Mutating a minibinder against a Phascolarctobacterium DNA-binding protein

The target was the sigma factor-like helix-turn-helix DNA-binding protein of Phascolarctobacterium succinatutens.

Target sequence: MDKNQLKAILRSDWSLDEEIQSYKERIVVSRARAEKNTPHYGPQTGGGGDGKRMENDVISVLDEESYLLELIDKRQRELRKVIGYIELLPKSPMRAVLHKRYINYHTFEQIAAELHYSWQNVHRLHSKALDYILHEVNKGNT

Starting binder sequence: NEEEEKSIKKMLRILKARQKQHKKLMKRIHPEVKEIFVEAWRLAIIVLKYLIGKTKDPELKKEAKELLKEAEEELKKNQ

Computed backbone of the complex, before any changes:
Amino acid sequence: MDKNQLKAILRSDWSLDEEIQSYKERIVVSRARAEKNTPHYGPQTGGGGDGKRMENDVISVLDEESYLLELIDKRQRELRKVIGYIELLPKSPMRAVLHKRYINYHTFEQIAAELHYSWQNVHRLHSKALDYILHEVNKGNT
Amino acid sequence: NEEEEKSIKKMLRILKARQKQHKKLMKRIHPEVKEIFVEAWRLAIIVLKYLIGKTKDPELKKEAKELLKEAEEELKKNQ
């Protein structure tokens, strides 16, 4: 395994996270529409026309929620793999950099500010962390 | 009428399946998205109250009331 392959694995959940955030926003809007279109409940018995719109709106919300659950479950599986690679590291600074980068989706600039490191030091730690992980992983392929 | 009761029955089947899935997933769900799925119970409550008021079928009404009780319990448990 090379460094580019390792980076691809470490980023494997990033598009899932973006899609999860998009679906969370969609669900909020869809729920508001379904709620607004649900007729009054109680003693008033209304005409039937709104029932079909409400049914379609509710089904849409349920489908979107179901897909969000699938995305979250898939993302959790990918995160377990990423965490497994990070846990090969023996040193706290390298773990902190990789965790902020690949679990929290922070930029290198954000990581530098958060850890009180120079931008150059964050990049150096990141590169060293990847090299260490690659060594451990490729040692197992005898 | 018969078409309306058919639609109500379909909606109850869908809501029942969703509530079952949501209960399982709340055991494992990441805290950052928990609020989204807690709000799913609020919509279910609104729709179930409407369906209870609309159906004339005593078996569908009973089923909807059971689902409503479950949704209210889950919402309370997770707030």

All structures and binding outcomes described here were predicted by computer rather than measured.

The first candidate, p.Arg28Asn/p.Glu32Ser/p.Tyr50Arg, was predicted to be harmful. In the binder's second helix, Glu32 had formed a salt bridge with target Arg75, and Tyr50 had rested against target Thr38, Pro39 and Met54; Arg28, in the first helix, had no lasting partner. The mutant could not be placed reliably on the target, so no single mutation could be blamed. The starting binder remained the working design.

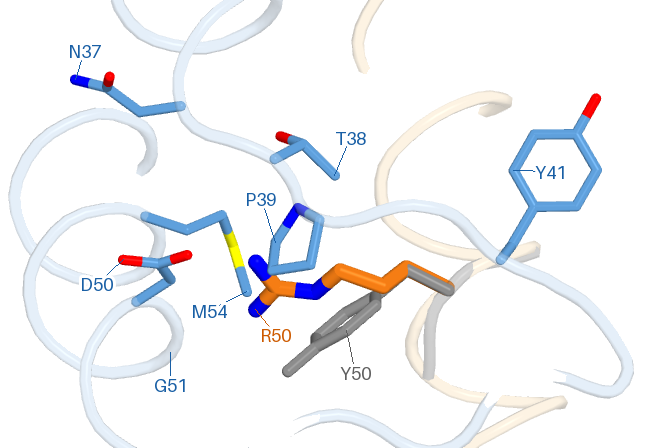
The p.Tyr50Arg mutation overlaid on the earlier pose, with the old side chain gray, the new one orange, and target residues including Thr38, Pro39 and Met54 blue. The close-ups each come from a single predicted structure, whose polar contacts are dashed; the description keeps to bonds found in a majority of the models.

On its own, p.Glu32Ala was predicted to be harmless. Alanine gave up the salt bridge to target Arg75 and only grazed target Lys24, suggesting that the charge pair was dispensable. Like every candidate that made no difference, it was set aside.

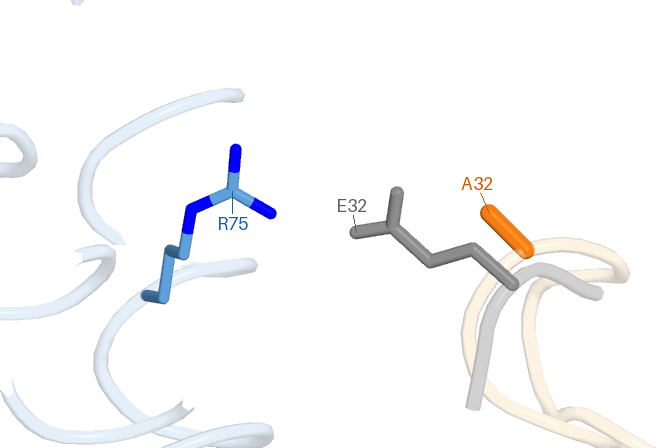
Binder p.Glu32Ala beside target Arg75.

The combination p.Arg18Glu/p.Ala40Ser/p.Tyr50His came out neutral. Binder position 18, in the first helix, lost its salt bridge to target Glu65, while Ser40 in the second helix gained a hydrogen bond to that residue. Binder His50 kept the tyrosine's packing and hydrogen-bonded to the backbone of target Pro39. Gains and losses may have cancelled.

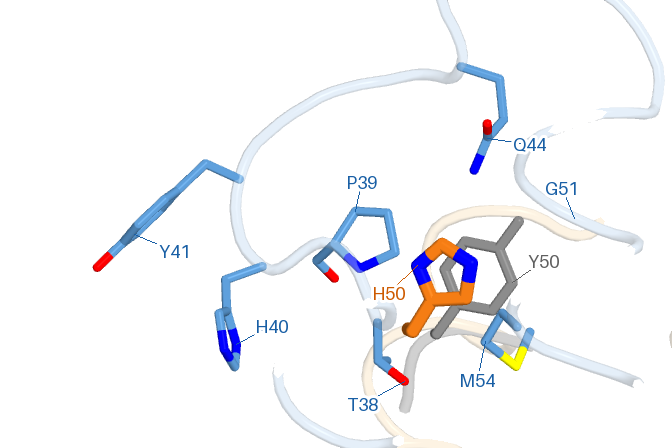
Binder p.Tyr50His near target Thr38, Pro39 and Met54.

The mutation p.Val33Tyr was predicted to be helpful. Valine, in the second helix, had lain against target Ile72; tyrosine preserved that contact and added a hydrogen bond to target Arg75, which lost its salt bridge with binder Glu32. A long ring with a polar tip plausibly suited this mixed hydrophobic and charged patch. The binder's first helix also gained contacts with target Ile59, Ser66 and Leu69. This candidate became the working design.

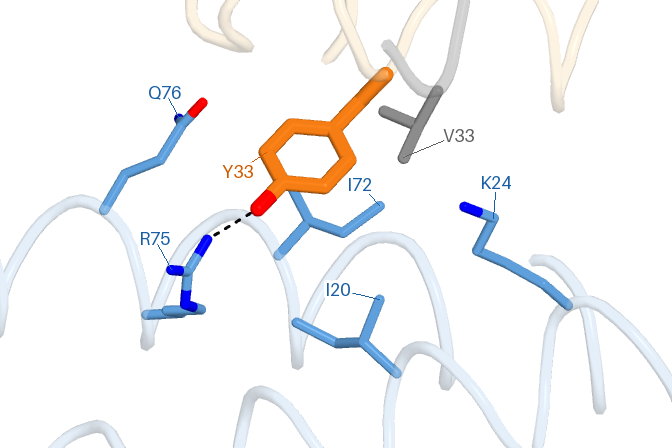
Binder p.Val33Tyr with target Ile72, Arg75 and Gln76.

A charge reversal in the first helix, p.Lys10Glu, was computed to be harmless. Lysine had paired with target Glu55, whereas glutamate found no stable partner. That salt bridge apparently contributed little, as is common where water competes for the charges.

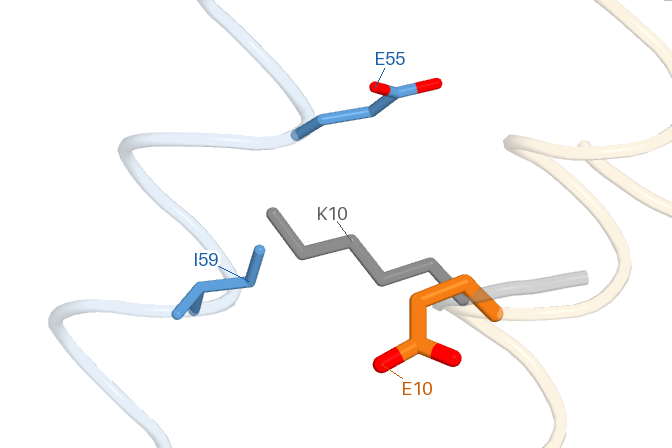
Binder p.Lys10Glu near target Glu55 and Ile59.

With p.Lys49Gln, predicted binding was essentially unchanged. Neither side chain at this second-helix position engaged the target consistently, so there was probably little to lose.

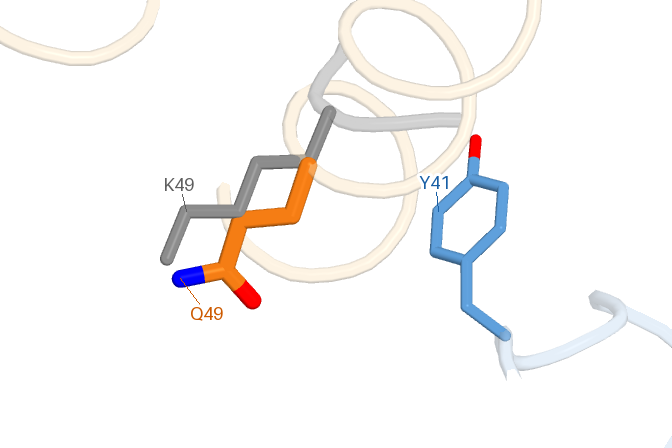
Binder p.Lys49Gln and target Tyr41.

The prediction for p.Leu43Phe was that it would be helpful. From the middle of the second helix, leucine had touched target Ala34 and Val61. Phenylalanine retained both and also reached target Arg31, Glu35, Val58 and Leu62. Its broad ring probably filled the space between the target's helices more completely, outweighing some contacts lost by binder Ile36 and Phe37. Phe43 joined Tyr33 in the working design.

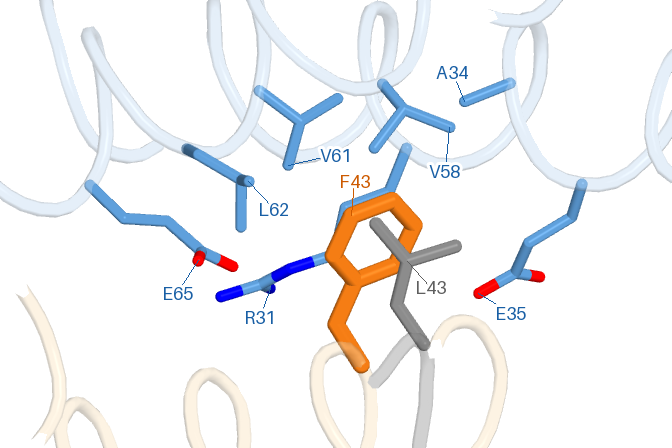
Binder p.Leu43Phe among target Arg31, Ala34, Glu35, Val58, Val61 and Leu62.

One helical turn along, p.Ile46Tyr was predicted to be harmless. Isoleucine had only brushed target Glu35 in the working design, while tyrosine settled against target Glu35 and Thr38. The extra contact with these polar residues brought no evident benefit, and the binder kept Ile46.

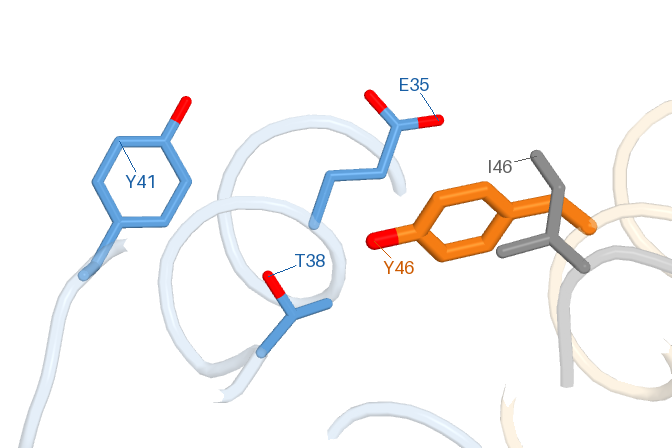
Binder p.Ile46Tyr with target Glu35, Thr38 and Tyr41.

Together, p.Gln21Asn/p.His22Arg/p.Glu39Arg were predicted to be helpful. Their own contacts hardly changed: in the first helix, position 21 still hydrogen-bonded to target Glu70 and position 22 still leaned on target Leu69, while position 39 in the second helix still skimmed target Arg31 and Glu65. Binder Arg18, however, switched its salt bridge from target Glu65 to Asp63 and met target Ser66. Added positive charge may have suited this acidic target helix, but no mutation could be credited individually. All three were carried forward.

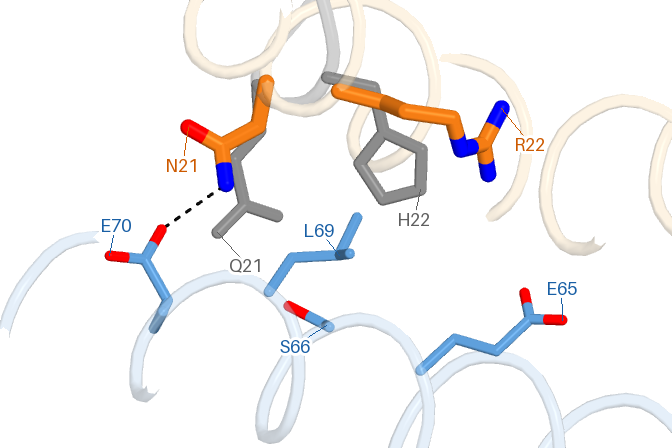
Binder p.Gln21Asn/p.His22Arg facing target Glu65, Ser66, Leu69 and Glu70.

Near the binder's amino terminus, p.Glu4Leu had no appreciable predicted effect. Neither residue held on to the target, leaving the new hydrophobic side chain nothing there to cover.

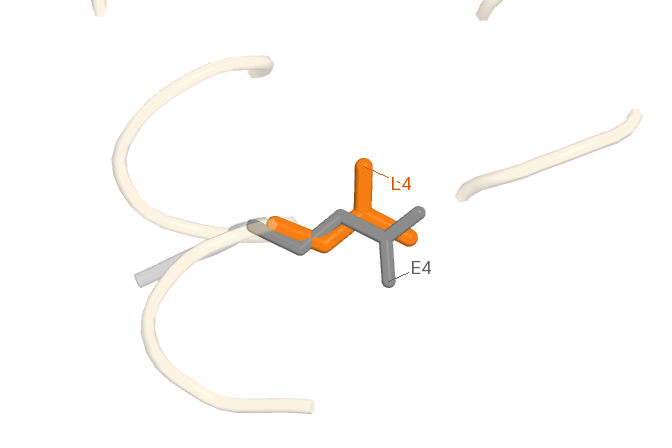
Binder p.Glu4Leu, with no target residue close enough to show.

The candidate p.Met11Leu/p.Arg18Lys/p.Leu60Tyr was computed to be harmless. In the first helix, binder Leu11 kept methionine's contacts with target Met54, Glu55 and Val58 and added Ile59, while binder Lys18 maintained the bridge to target Asp63. Position 60, in the third helix, stayed out of the interface. Binder Lys10 and Ile14 lost some packing, perhaps offsetting any gain.

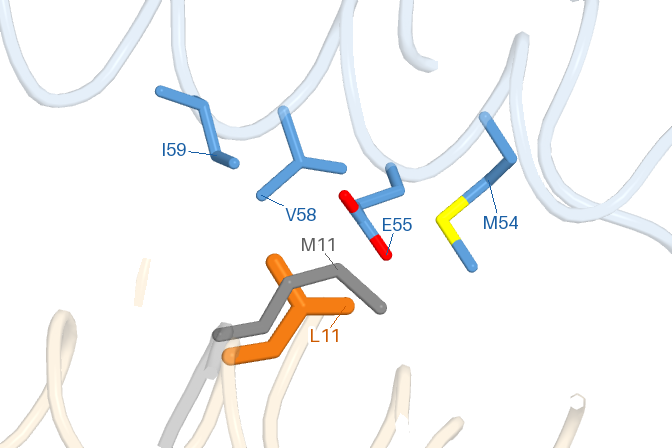
Binder p.Met11Leu against target Met54, Glu55, Val58 and Ile59.

Taken alone, p.Arg18Lys made no real difference to the prediction. Like arginine, lysine paired with target Asp63 and touched Ser66, and it also reached target Leu62. Either positive side chain seemed adequate, and the working design retained arginine.

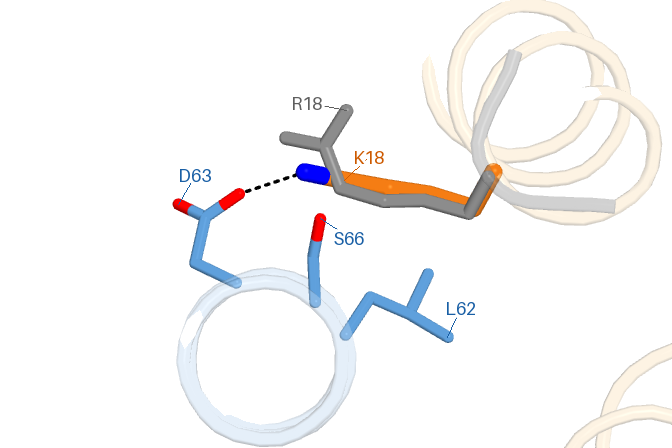
Binder p.Arg18Lys with target Leu62, Asp63 and Ser66.

The mutation p.Phe43Glu was predicted to be very harmful. The ring's packing against target Arg31, Ala34, Glu35, Val61 and Leu62 vanished, the new carboxylate lay near target Glu65, and the binder shifted position. Lost hydrophobic contact, possibly compounded by charge repulsion, was the likely cause. The candidate was discarded.

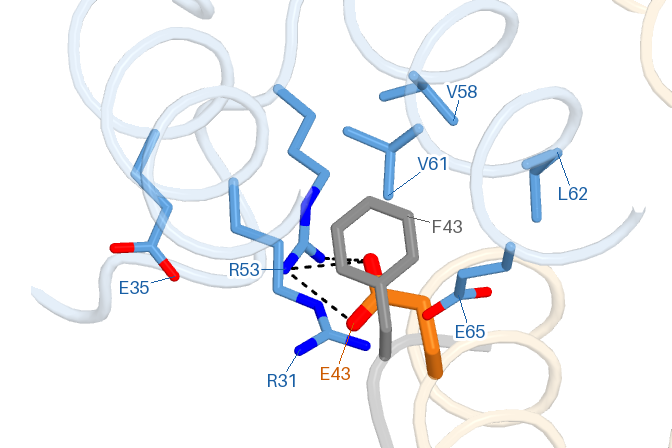
Binder p.Phe43Glu near target Arg31, Val61, Leu62 and Glu65.

For p.Ala40Arg, the computed effect was severely harmful. Alanine had made only glancing contact with target Arg31 and Glu65. Arginine formed a salt bridge with the glutamate but also brought its positive charge close to target Arg31. Repulsion, or too much bulk beside binder Phe43, may have outweighed the new pairing, and alanine stayed.

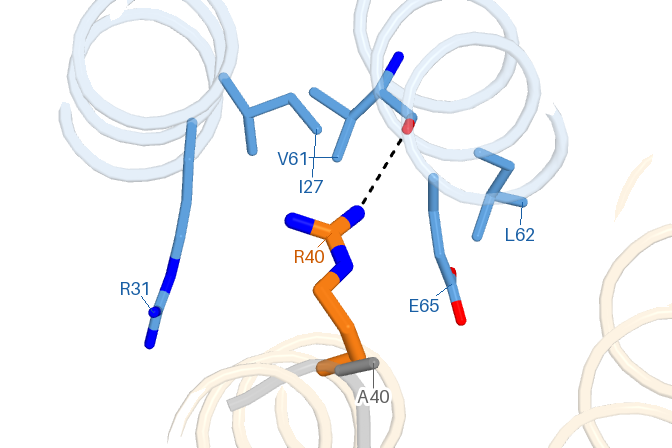
Binder p.Ala40Arg with target Arg31 and Glu65.

Next came p.Phe43Ile, which was predicted to be very harmful and was not adopted. Of the ring's partners, isoleucine kept only target Arg31, and contacts along the binder's first helix rearranged. Since leucine, glutamate and isoleucine all fared worse than phenylalanine, the site appeared to reward the size and flat shape of the ring beyond hydrophobicity alone.

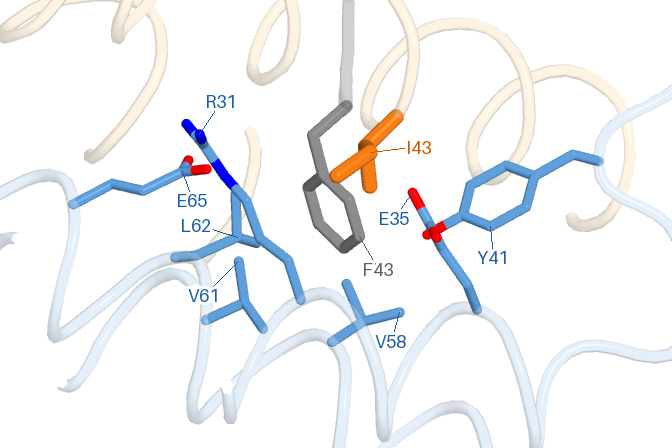
Binder p.Phe43Ile among target Arg31, Glu35, Val61 and Leu62.

Adding a hydroxyl in the second helix with p.Phe37Tyr was predicted to be harmless. The ring's contact with target Leu69 became marginal, but binder Ile29 moved against that residue, one of several adjustments that may have compensated. The working design kept Phe37.

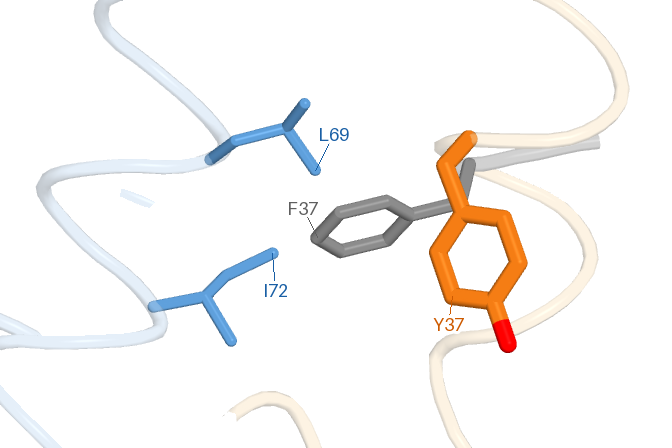
Binder p.Phe37Tyr beside target Leu69 and Ile72.

The set p.Asn21Gln/p.Ile29Tyr/p.Tyr33Val emerged as harmful in the prediction and was dropped. Binder Gln21 hydrogen-bonded to target Ser66 instead of Glu70, and loop position 29 lost its faint contact with target Ile72 and Gln76. Binder Val33 surrendered tyrosine's hydrogen bond to target Arg75 and its packing with Gln76, and scarcely reached target Ile72. Given the earlier benefit of p.Val33Tyr alone, this reversal probably contributed, though the other mutations may have too.

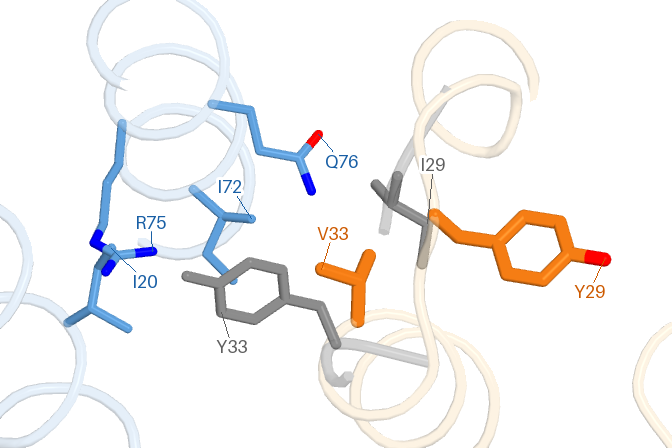
Binder p.Ile29Tyr/p.Tyr33Val near target Ile72, Arg75 and Gln76.

The mutation p.Ala40Val was computed to be harmless. Valine rested against target Glu65, which alanine had only grazed. A modest, uncharged side chain apparently fitted here, but it offered no advantage and was not kept.

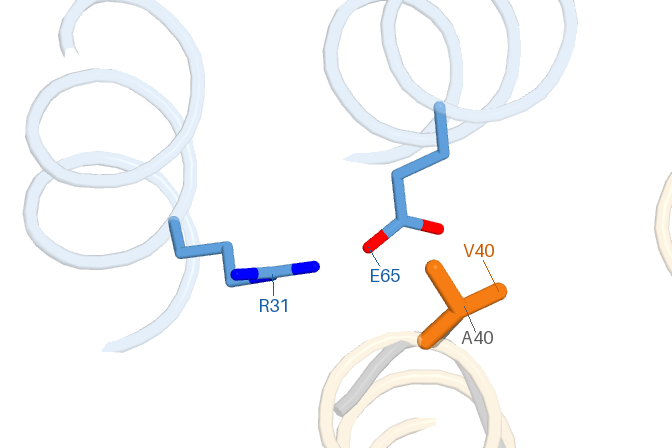
Binder p.Ala40Val with target Arg31 and Glu65.

The best design carried p.Gln21Asn/p.His22Arg/p.Val33Tyr/p.Glu39Arg/p.Leu43Phe. Its predicted binding was far better than that of the starting binder, and its interface was modelled with confidence.

Final binder sequence: NEEEEKSIKKMLRILKARQKNRKKLMKRIHPEYKEIFVRAWRFAIIVLKYLIGKTKDPELKKEAKELLKEAEEELKKNQ

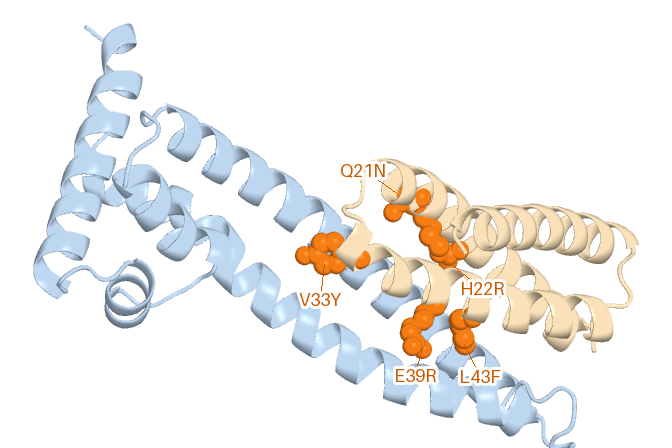
The final complex, with the target pale blue, the binder pale orange, and side chains that differ from the start as orange spheres.

Overall, the predictions favored two aromatic anchors on the binder's second helix: Phe43 against target Arg31, Ala34, Glu35, Val61 and Leu62, and Tyr33 against target Ile72 and Gln76, with a hydrogen bond to Arg75. Hydrophobic binder residues, including Met11, Ile14, Leu25, Ile36 and Phe37, covered the target helix from Met54 to Ile72. Binder Asn21, Arg22 and Arg39 were favored as a group, and either arginine or lysine at position 18 could pair with target Asp63.

The predictions also favored keeping binder position 40 small and uncharged. They argued against arginine there, against aliphatic or acidic replacements for Phe43, and against shortening Tyr33 to valine. The salt bridges from binder positions 10 and 32 appeared expendable, and mutations outside the interface brought no evident gain.